# Nanobody design against a tapeworm metallo-beta-lactamase domain protein

The target was metallo-beta-lactamase domain-containing protein 1 from Schistocephalus solidus, or possibly one domain of it.

Target sequence: MYRFVCVRPGNANTSSDGIFSAECSISLILGAFNILFDPGSPWDGLLITKMLSDHGLKSSEVAFVVCSHPHIDHVGNLNFFPDATIVVGTEVTKHDELYQHPISYNNPFRIDDKVEIIFTPGHTESDVSLVVRDTEDYGTVVLTGDVFENEHDIGQPSLWMNNSINPALQDQSRKNLLKIADYIVPGHGAAFHVSDVSNII

Starting nanobody (VHH, 118 residues): QVQLVESGGGLVQPGGSLRLSCVDSRSIFSRYSKNWYRQAPGKERELVAALSYTGTPFYADSVKGRFTISRDNAKNTVYLQMRDLKPEDTAVYYCNLKSELSRFGLPWGQGTQVTVSS

Modelled complex:
Amino acid sequence: MYRFVCVRPGNANTSSDGIFSAECSISLILGAFNILFDPGSPWDGLLITKMLSDHGLKSSEVAFVVCSHPHIDHVGNLNFFPDATIVVGTEVTKHDELYQHPISYNNPFRIDDKVEIIFTPGHTESDVSLVVRDTEDYGTVVLTGDVFENEHDIGQPSLWMNNSINPALQDQSRKNLLKIADYIVPGHGAAFHVSDVSNII
Amino acid sequence: QVQLVESGGGLVQPGGSLRLSCVDSRSIFSRYSKNWYRQAPGKERELVAALSYTGTPFYADSVKGRFTISRDNAKNTVYLQMRDLKPEDTAVYYCNLKSELSRFGLPWGQGTQVTVSS
């Protein structure tokens, strides 16, 4: 049985001076395989290692590091996990092997019978989401990166549409994820129960 | 200095048509998604139409069936054909180009005013 651990809920804002600041959500999935999802910006390494240590883990015990898409705030700290299977968007590598069949609609990356990485494009052309079934406290947890920016983007679509490379694809990815998730971890906000937002859909 | 240039706005009666154009002088136009936004006075800027660099269109619900986005990569131009214009379409219209490699689009142009009134 897998457990979801929030390392940090994400955020994003623009100051009055027009300066955009963002921190992505950083998440751990603990169980048969330990998985780090969206390893943050370069300066988040101490936060990640402290959270691993709080759960009795070394970085060497993380089997998978999954970056939802290749934006700068979602791809940090990979050098701490040299023996992990590393996923950046649809690309999968372990050590110096680059897998020849990237993640696609017809080629999800299955970790086990409860955990898979699926193709959910639209924020970029290469977004993936992590699906974790039968979690201890949350049912099916889906970690989406920026396919969902935060829980408020359901009621205010401009929050995700304005950042989308392909809004038609992202809309379809969002709909597909809402069908399977009980609990969504968005890219720049706190995780939320799908039942809490289903009245707005 | 390289910038986006919108044109084709104007004053039109309800039910009328306009075609907006946006020209980008940079040579990387084909690799960007193409977007039209509008901003009415006192409102936030909203996405109206988008065209992925592979050609997939998207339209806001308020304009579906009335507006058509298209491109000419050889001329570095994106178009917005607007038909059946309504008073609520009155706004400054902006184009914006986005790369998948960055969260932000390119700098905004000055926009083109569309006014729909009898």

The site on the target combined loops bearing H71, T124 and the acidic E125, D146 and E149, a partly helical stretch from M161 to A168, and F20 on a strand. Numbering is sequential along each chain and follows no antibody scheme. All complexes were modelled and all binding outcomes predicted from them, with nothing measured.

Each variant was made from the best design so far, initially the starting nanobody, and compared with it. Edits always refer to the binder.

## CDR3 and the CDR2 packing surface

With P57→D/E100→L/L101→S, the binder was predicted to bind far worse. In CDR3, E100 had hydrogen-bonded to the backbone of target E125, which a leucine side chain cannot do, while P57 and L101 had only grazed the target. Position 100 was therefore a plausible cause, but the variant could not be placed reliably and no edit was isolated.

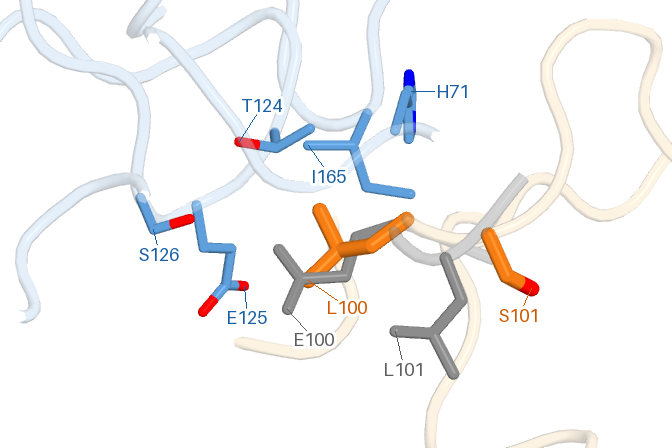
E100→L/L101→S overlaid on the earlier pose, with old side chains gray, new ones orange, and target residues including H71, E125 and I165 blue. These views use one predicted model apiece and draw its polar contacts as dashes; a bond that most other predictions lack is treated as absent in the text.

The T56→G/F104→Y variant was expected to associate less readily. T56 in CDR2 had brushed target N166, and F104 in CDR3 had rested against target F20. Glycine adds flexibility and tyrosine adds a polar hydroxyl, but without a dependable pose neither could be blamed.

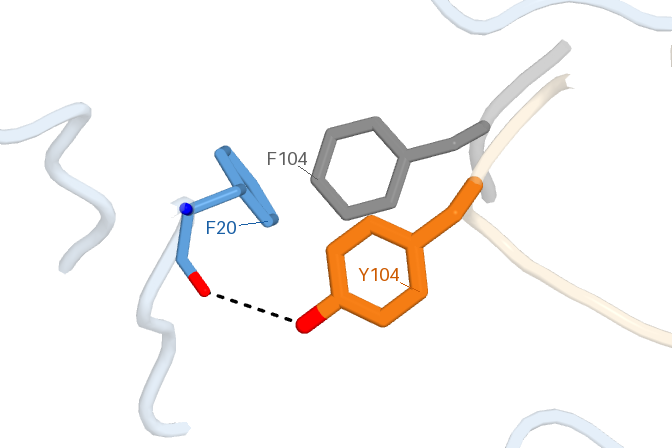
F104→Y beside target F20.

Bearing R103→Y/F104→Y, the binder was modelled as binding far less strongly, and its position was uncertain. Both original CDR3 residues had lain against target F20, and R103 had also formed salt bridges with target D146 and E149. A neutral tyrosine cannot replace that charge, which may explain the size of the loss.

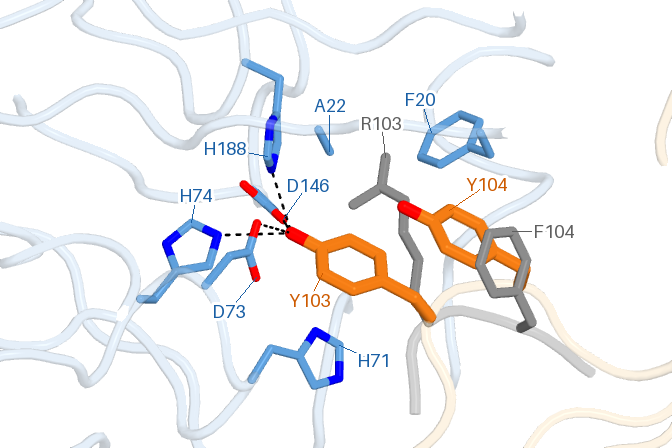
R103→Y/F104→Y among target residues including F20, H71 and D146.

On its own, F58→D greatly weakened the predicted association, leaving no trustworthy pose. The CDR2 phenylalanine had covered target M161, P167 and A168. A short, charged aspartate presumably suited this nonpolar patch poorly, since it offers little packing surface and is costly to strip of water.

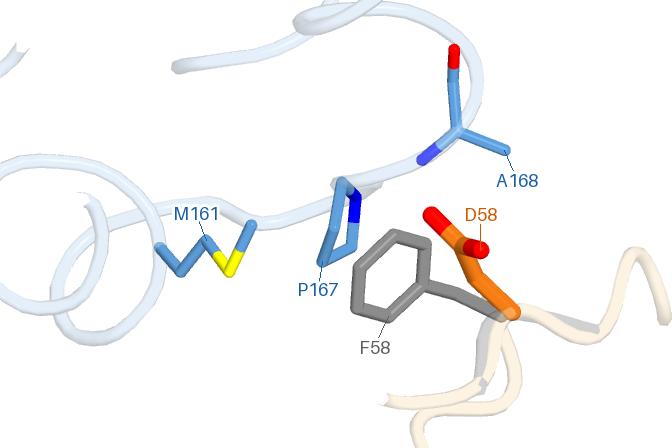
F58→D overlaid on the earlier pose, with target M161, P167 and A168.

## Polar contacts around target E125, N166 and D146

Y53→R was a predicted improvement on the best design so far and was carried forward. The CDR2 tyrosine had leaned on target E125 and hydrogen-bonded to it, whereas arginine formed a salt bridge. Its flat, positive guanidinium group was probably a better partner for the carboxylate.

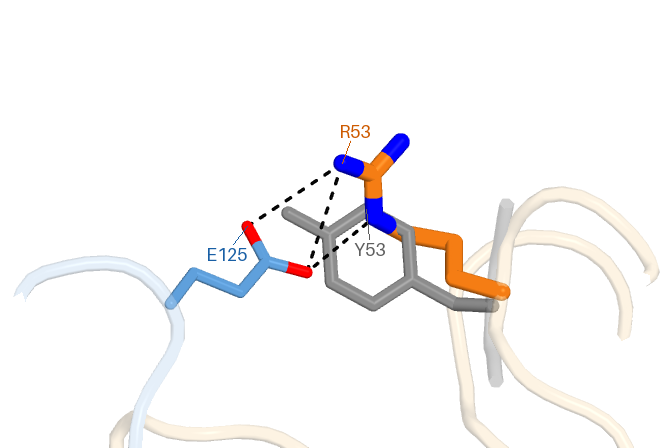
Y53→R beside target E125.

Variant T56→D/E100→D/L101→R gave a gain in computed affinity, and all three edits were kept. T56 had only skimmed target A168, but D56 hydrogen-bonded to target N166, whose amide is a natural donor for a carboxylate. The shorter D100 stopped packing against target I165 but kept its other contacts, including hydrogen bonds to target H71 and the E125 backbone, and still sat near the like charge of E125. R101 just reached target H71, where leucine had made no lasting contact. The new hydrogen bond may have helped, though the credit could not be divided.

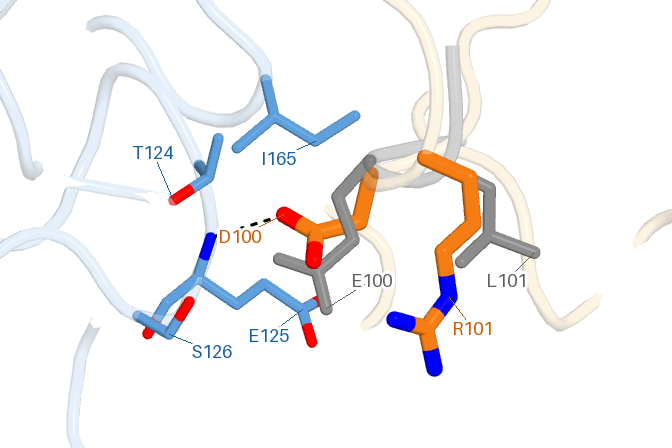
E100→D/L101→R with target T124, E125, S126 and I165.

As for R53→H/S102→R, the binder ended up with worse predicted binding. Histidine, shorter and usually neutral, reduced the salt bridge with target E125 to a hydrogen bond, while CDR3 position 102 stayed in glancing contact with target H71. Binder R103 also lost its packing with target F20 and its salt bridge to E149, so either loop could have been responsible.

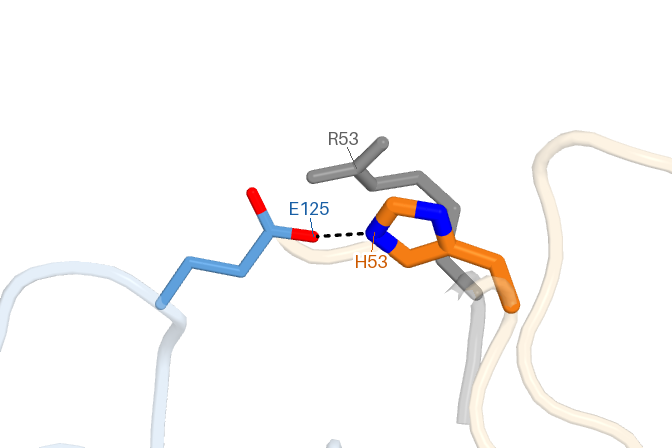
R53→H beside target E125.

The R103→P variant associated less readily in the model. Proline made no persistent contact, giving up both the packing against target F20 and the salt bridges to D146 and E149. This suggested that a long, positive side chain suited the acidic region, although proline may also have constrained the loop.

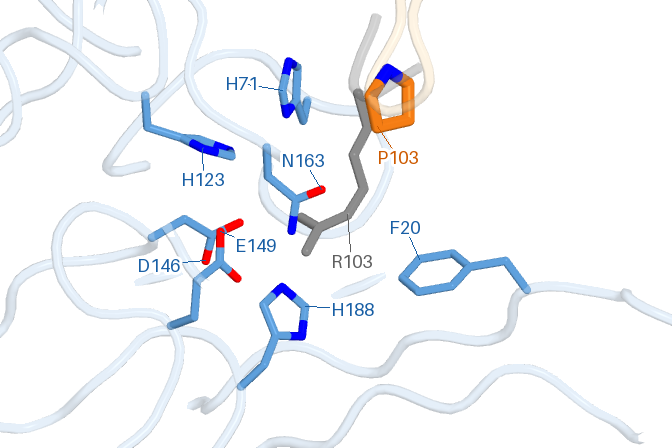
R103→P among target residues including F20, D146 and E149.

## The target's M161–P167 patch and the CDR3 contacts

Carrying F58→Q/D100→S/F104→L, the binder was predicted to bind far less strongly. The edits removed the aromatic rings facing the target's P167 patch and F20, along with the carboxylate that had bonded to the backbone of target E125. No reliable pose emerged to show which loss mattered.

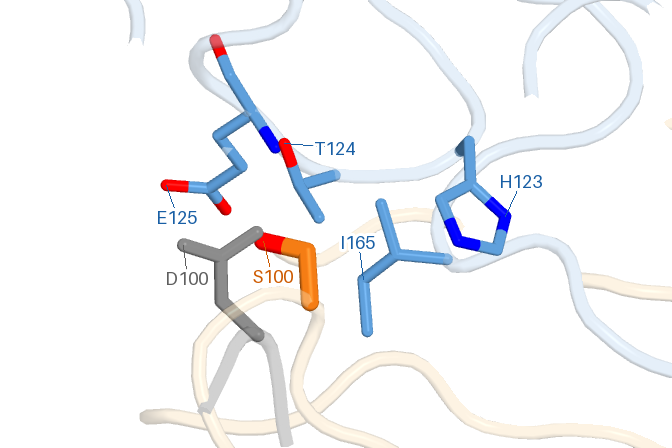
D100→S overlaid on the earlier pose, with target H123, T124, E125 and I165.

Relative to the best design so far, A50→V/D100→R/F104→L sharply weakened the computed association, again leaving the placement uncertain. A50 in CDR2 had sat against target P167, where valine may have been too bulky, and leucine replaced the ring facing target F20. Arginine at 100 removed a like charge near target E125, but any benefit from that did not rescue the combination.

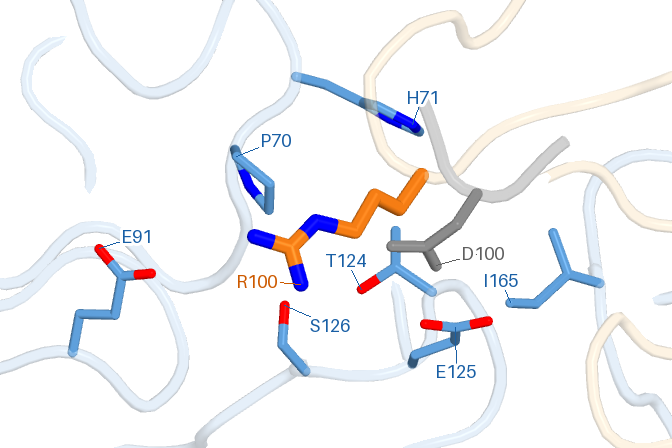
D100→R among target residues including H71, E91 and E125.

P57→L/F58→Y improved predicted binding and was carried forward. Position 57 still only brushed target A168. Y58 kept an aromatic ring against target M161 and P167 but no longer packed against A168, and K98 in CDR3 gained a hydrogen bond to the backbone of target M161. The benefit may thus have come from a small shift in how the binder sat, attributable to neither edit alone.

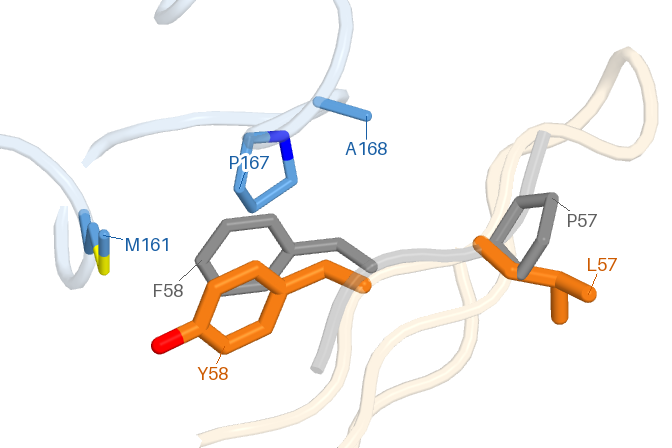
P57→L/F58→Y with target M161, P167 and A168.

Variant S33→G/Y58→F showed a loss in predicted affinity. In CDR1, glycine gave up serine's packing against target I165, while F58 regained contact with target A168. Binder K98 lost hydrogen bonds to the target backbone at M161 and S164, and binder R103 left target F20. New contacts from binder Y37 to target N162 and from R103 to target D73 apparently did not compensate.

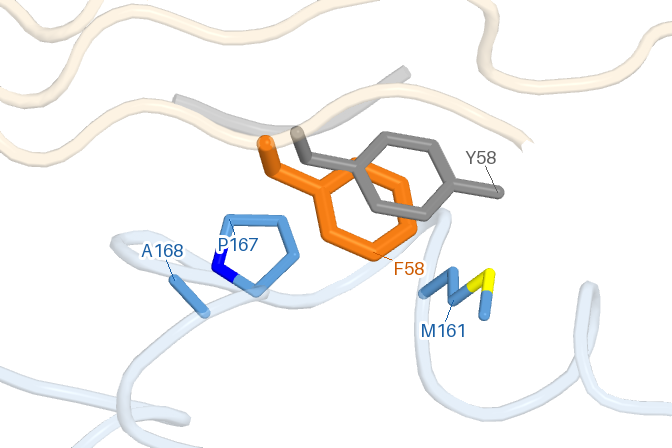
Y58→F with target M161, P167 and A168.

## CDR2 and CDR3 along target E125, I165 and N166

With R53→K, the binder was expected to bind worse, even though lysine kept the salt bridge to target E125. Positive charge alone therefore seemed insufficient, and arginine's reach or broader hydrogen-bonding group may have mattered. The effect could also have been indirect, since binder R103 traded its packing against target F20 for polar contacts with D73 and H188.

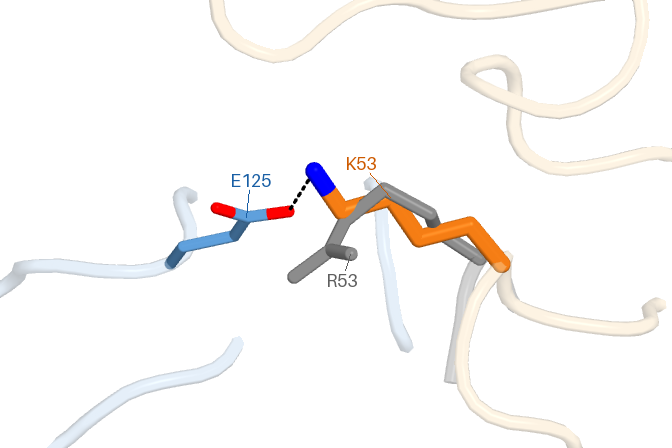
R53→K beside target E125.

The D56→Y/L57→A variant was predicted to associate far less readily. Tyrosine merely grazed target N166, to which aspartate had hydrogen-bonded, and position 57 remained peripheral. Binder S52 also lost its bond to N166, and binder K98 lost those to the target backbone at M161 and S164. The bulky ring plausibly disrupted this polar network, though the alanine could have contributed.

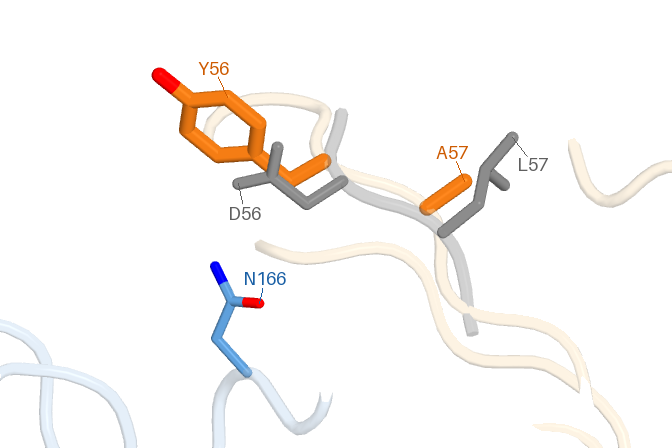
D56→Y/L57→A near target N166.

Bearing S99→D, the binder had about the same modelled binding strength, and the edit was not kept. Both side chains at this CDR3 position scarcely met target I165, which may explain the tolerance. Binder K98 lost its bond to the backbone of target M161 at no evident cost, suggesting that this bond alone was not decisive.

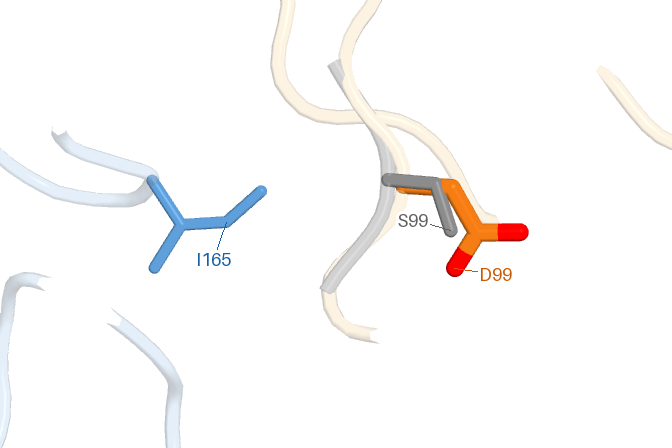
S99→D beside target I165.

L57→N/S99→L/D100→S greatly weakened the predicted association. Positions 57 and 99 stayed marginal, and S100 kept the hydrogen bonds to target H71 and E125, shed the like charge, and packed against I165 in place of T124. These local contacts did not explain so large a drop. Elsewhere, binder S52, K98 and R103 lost contacts with target N166, M161 and F20 respectively, perhaps outweighing new ones made by binder Y37 and S102.

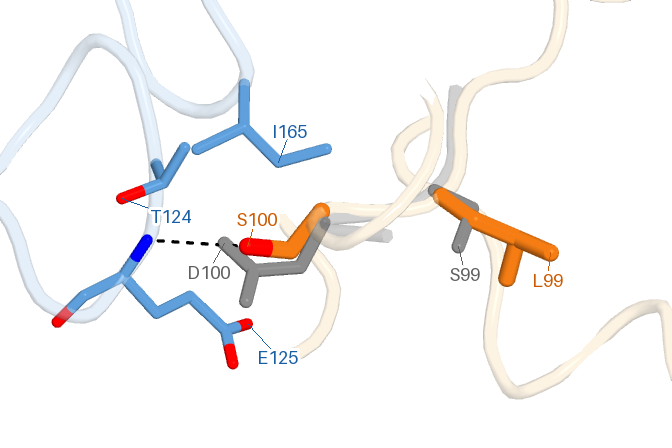
S99→L/D100→S with target T124, E125 and I165.

## The whole interface

The best design overall carried Y53→R/T56→D/P57→L/F58→Y/E100→D/L101→R. It was predicted to bind far better than the starting nanobody, with moderate confidence in the modelled interface.

Final sequence: QVQLVESGGGLVQPGGSLRLSCVDSRSIFSRYSKNWYRQAPGKERELVAALSRTGDLYYADSVKGRFTISRDNAKNTVYLQMRDLKPEDTAVYYCNLKSDRSRFGLPWGQGTQVTVSS

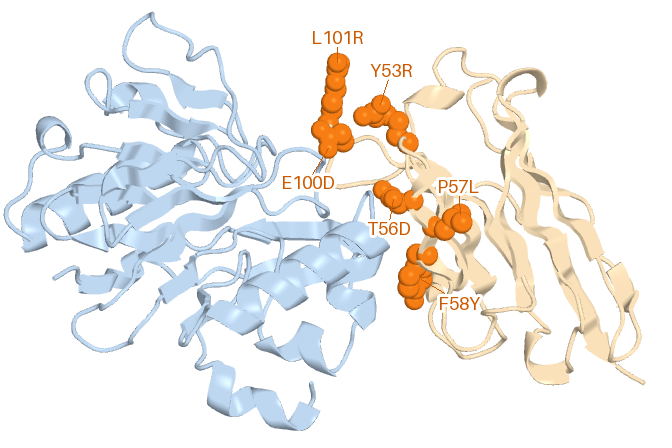
The final complex, with the target pale blue, the binder pale orange, and side chains that differ from the start as orange spheres.

At the target's acidic residues, the predictions favored arginine at binder position 53, facing E125, and at 103, bridging D146 and E149. They also favored keeping binder R103 and F104 against target F20, as every variant seen to lose the R103 packing fared worse. Binder position 100 did best in designs with aspartate despite the nearby like charge, although it was never edited alone.

Along the target's M161–A168 stretch, the predictions favored an aromatic ring at binder position 58 and small hydrogen-bonding side chains, S52 and D56, at target N166. Binder K98 held the target backbone, S33 met target I165, and L47 and A50 lay against target P167.

The clearest changes to avoid were aspartate at 58, lysine at 53 and proline at 103, each unfavorable alone. Tyrosine at 56, non-acidic residues at 100 and replacements for F104 were also disfavored, but were seen only alongside other edits.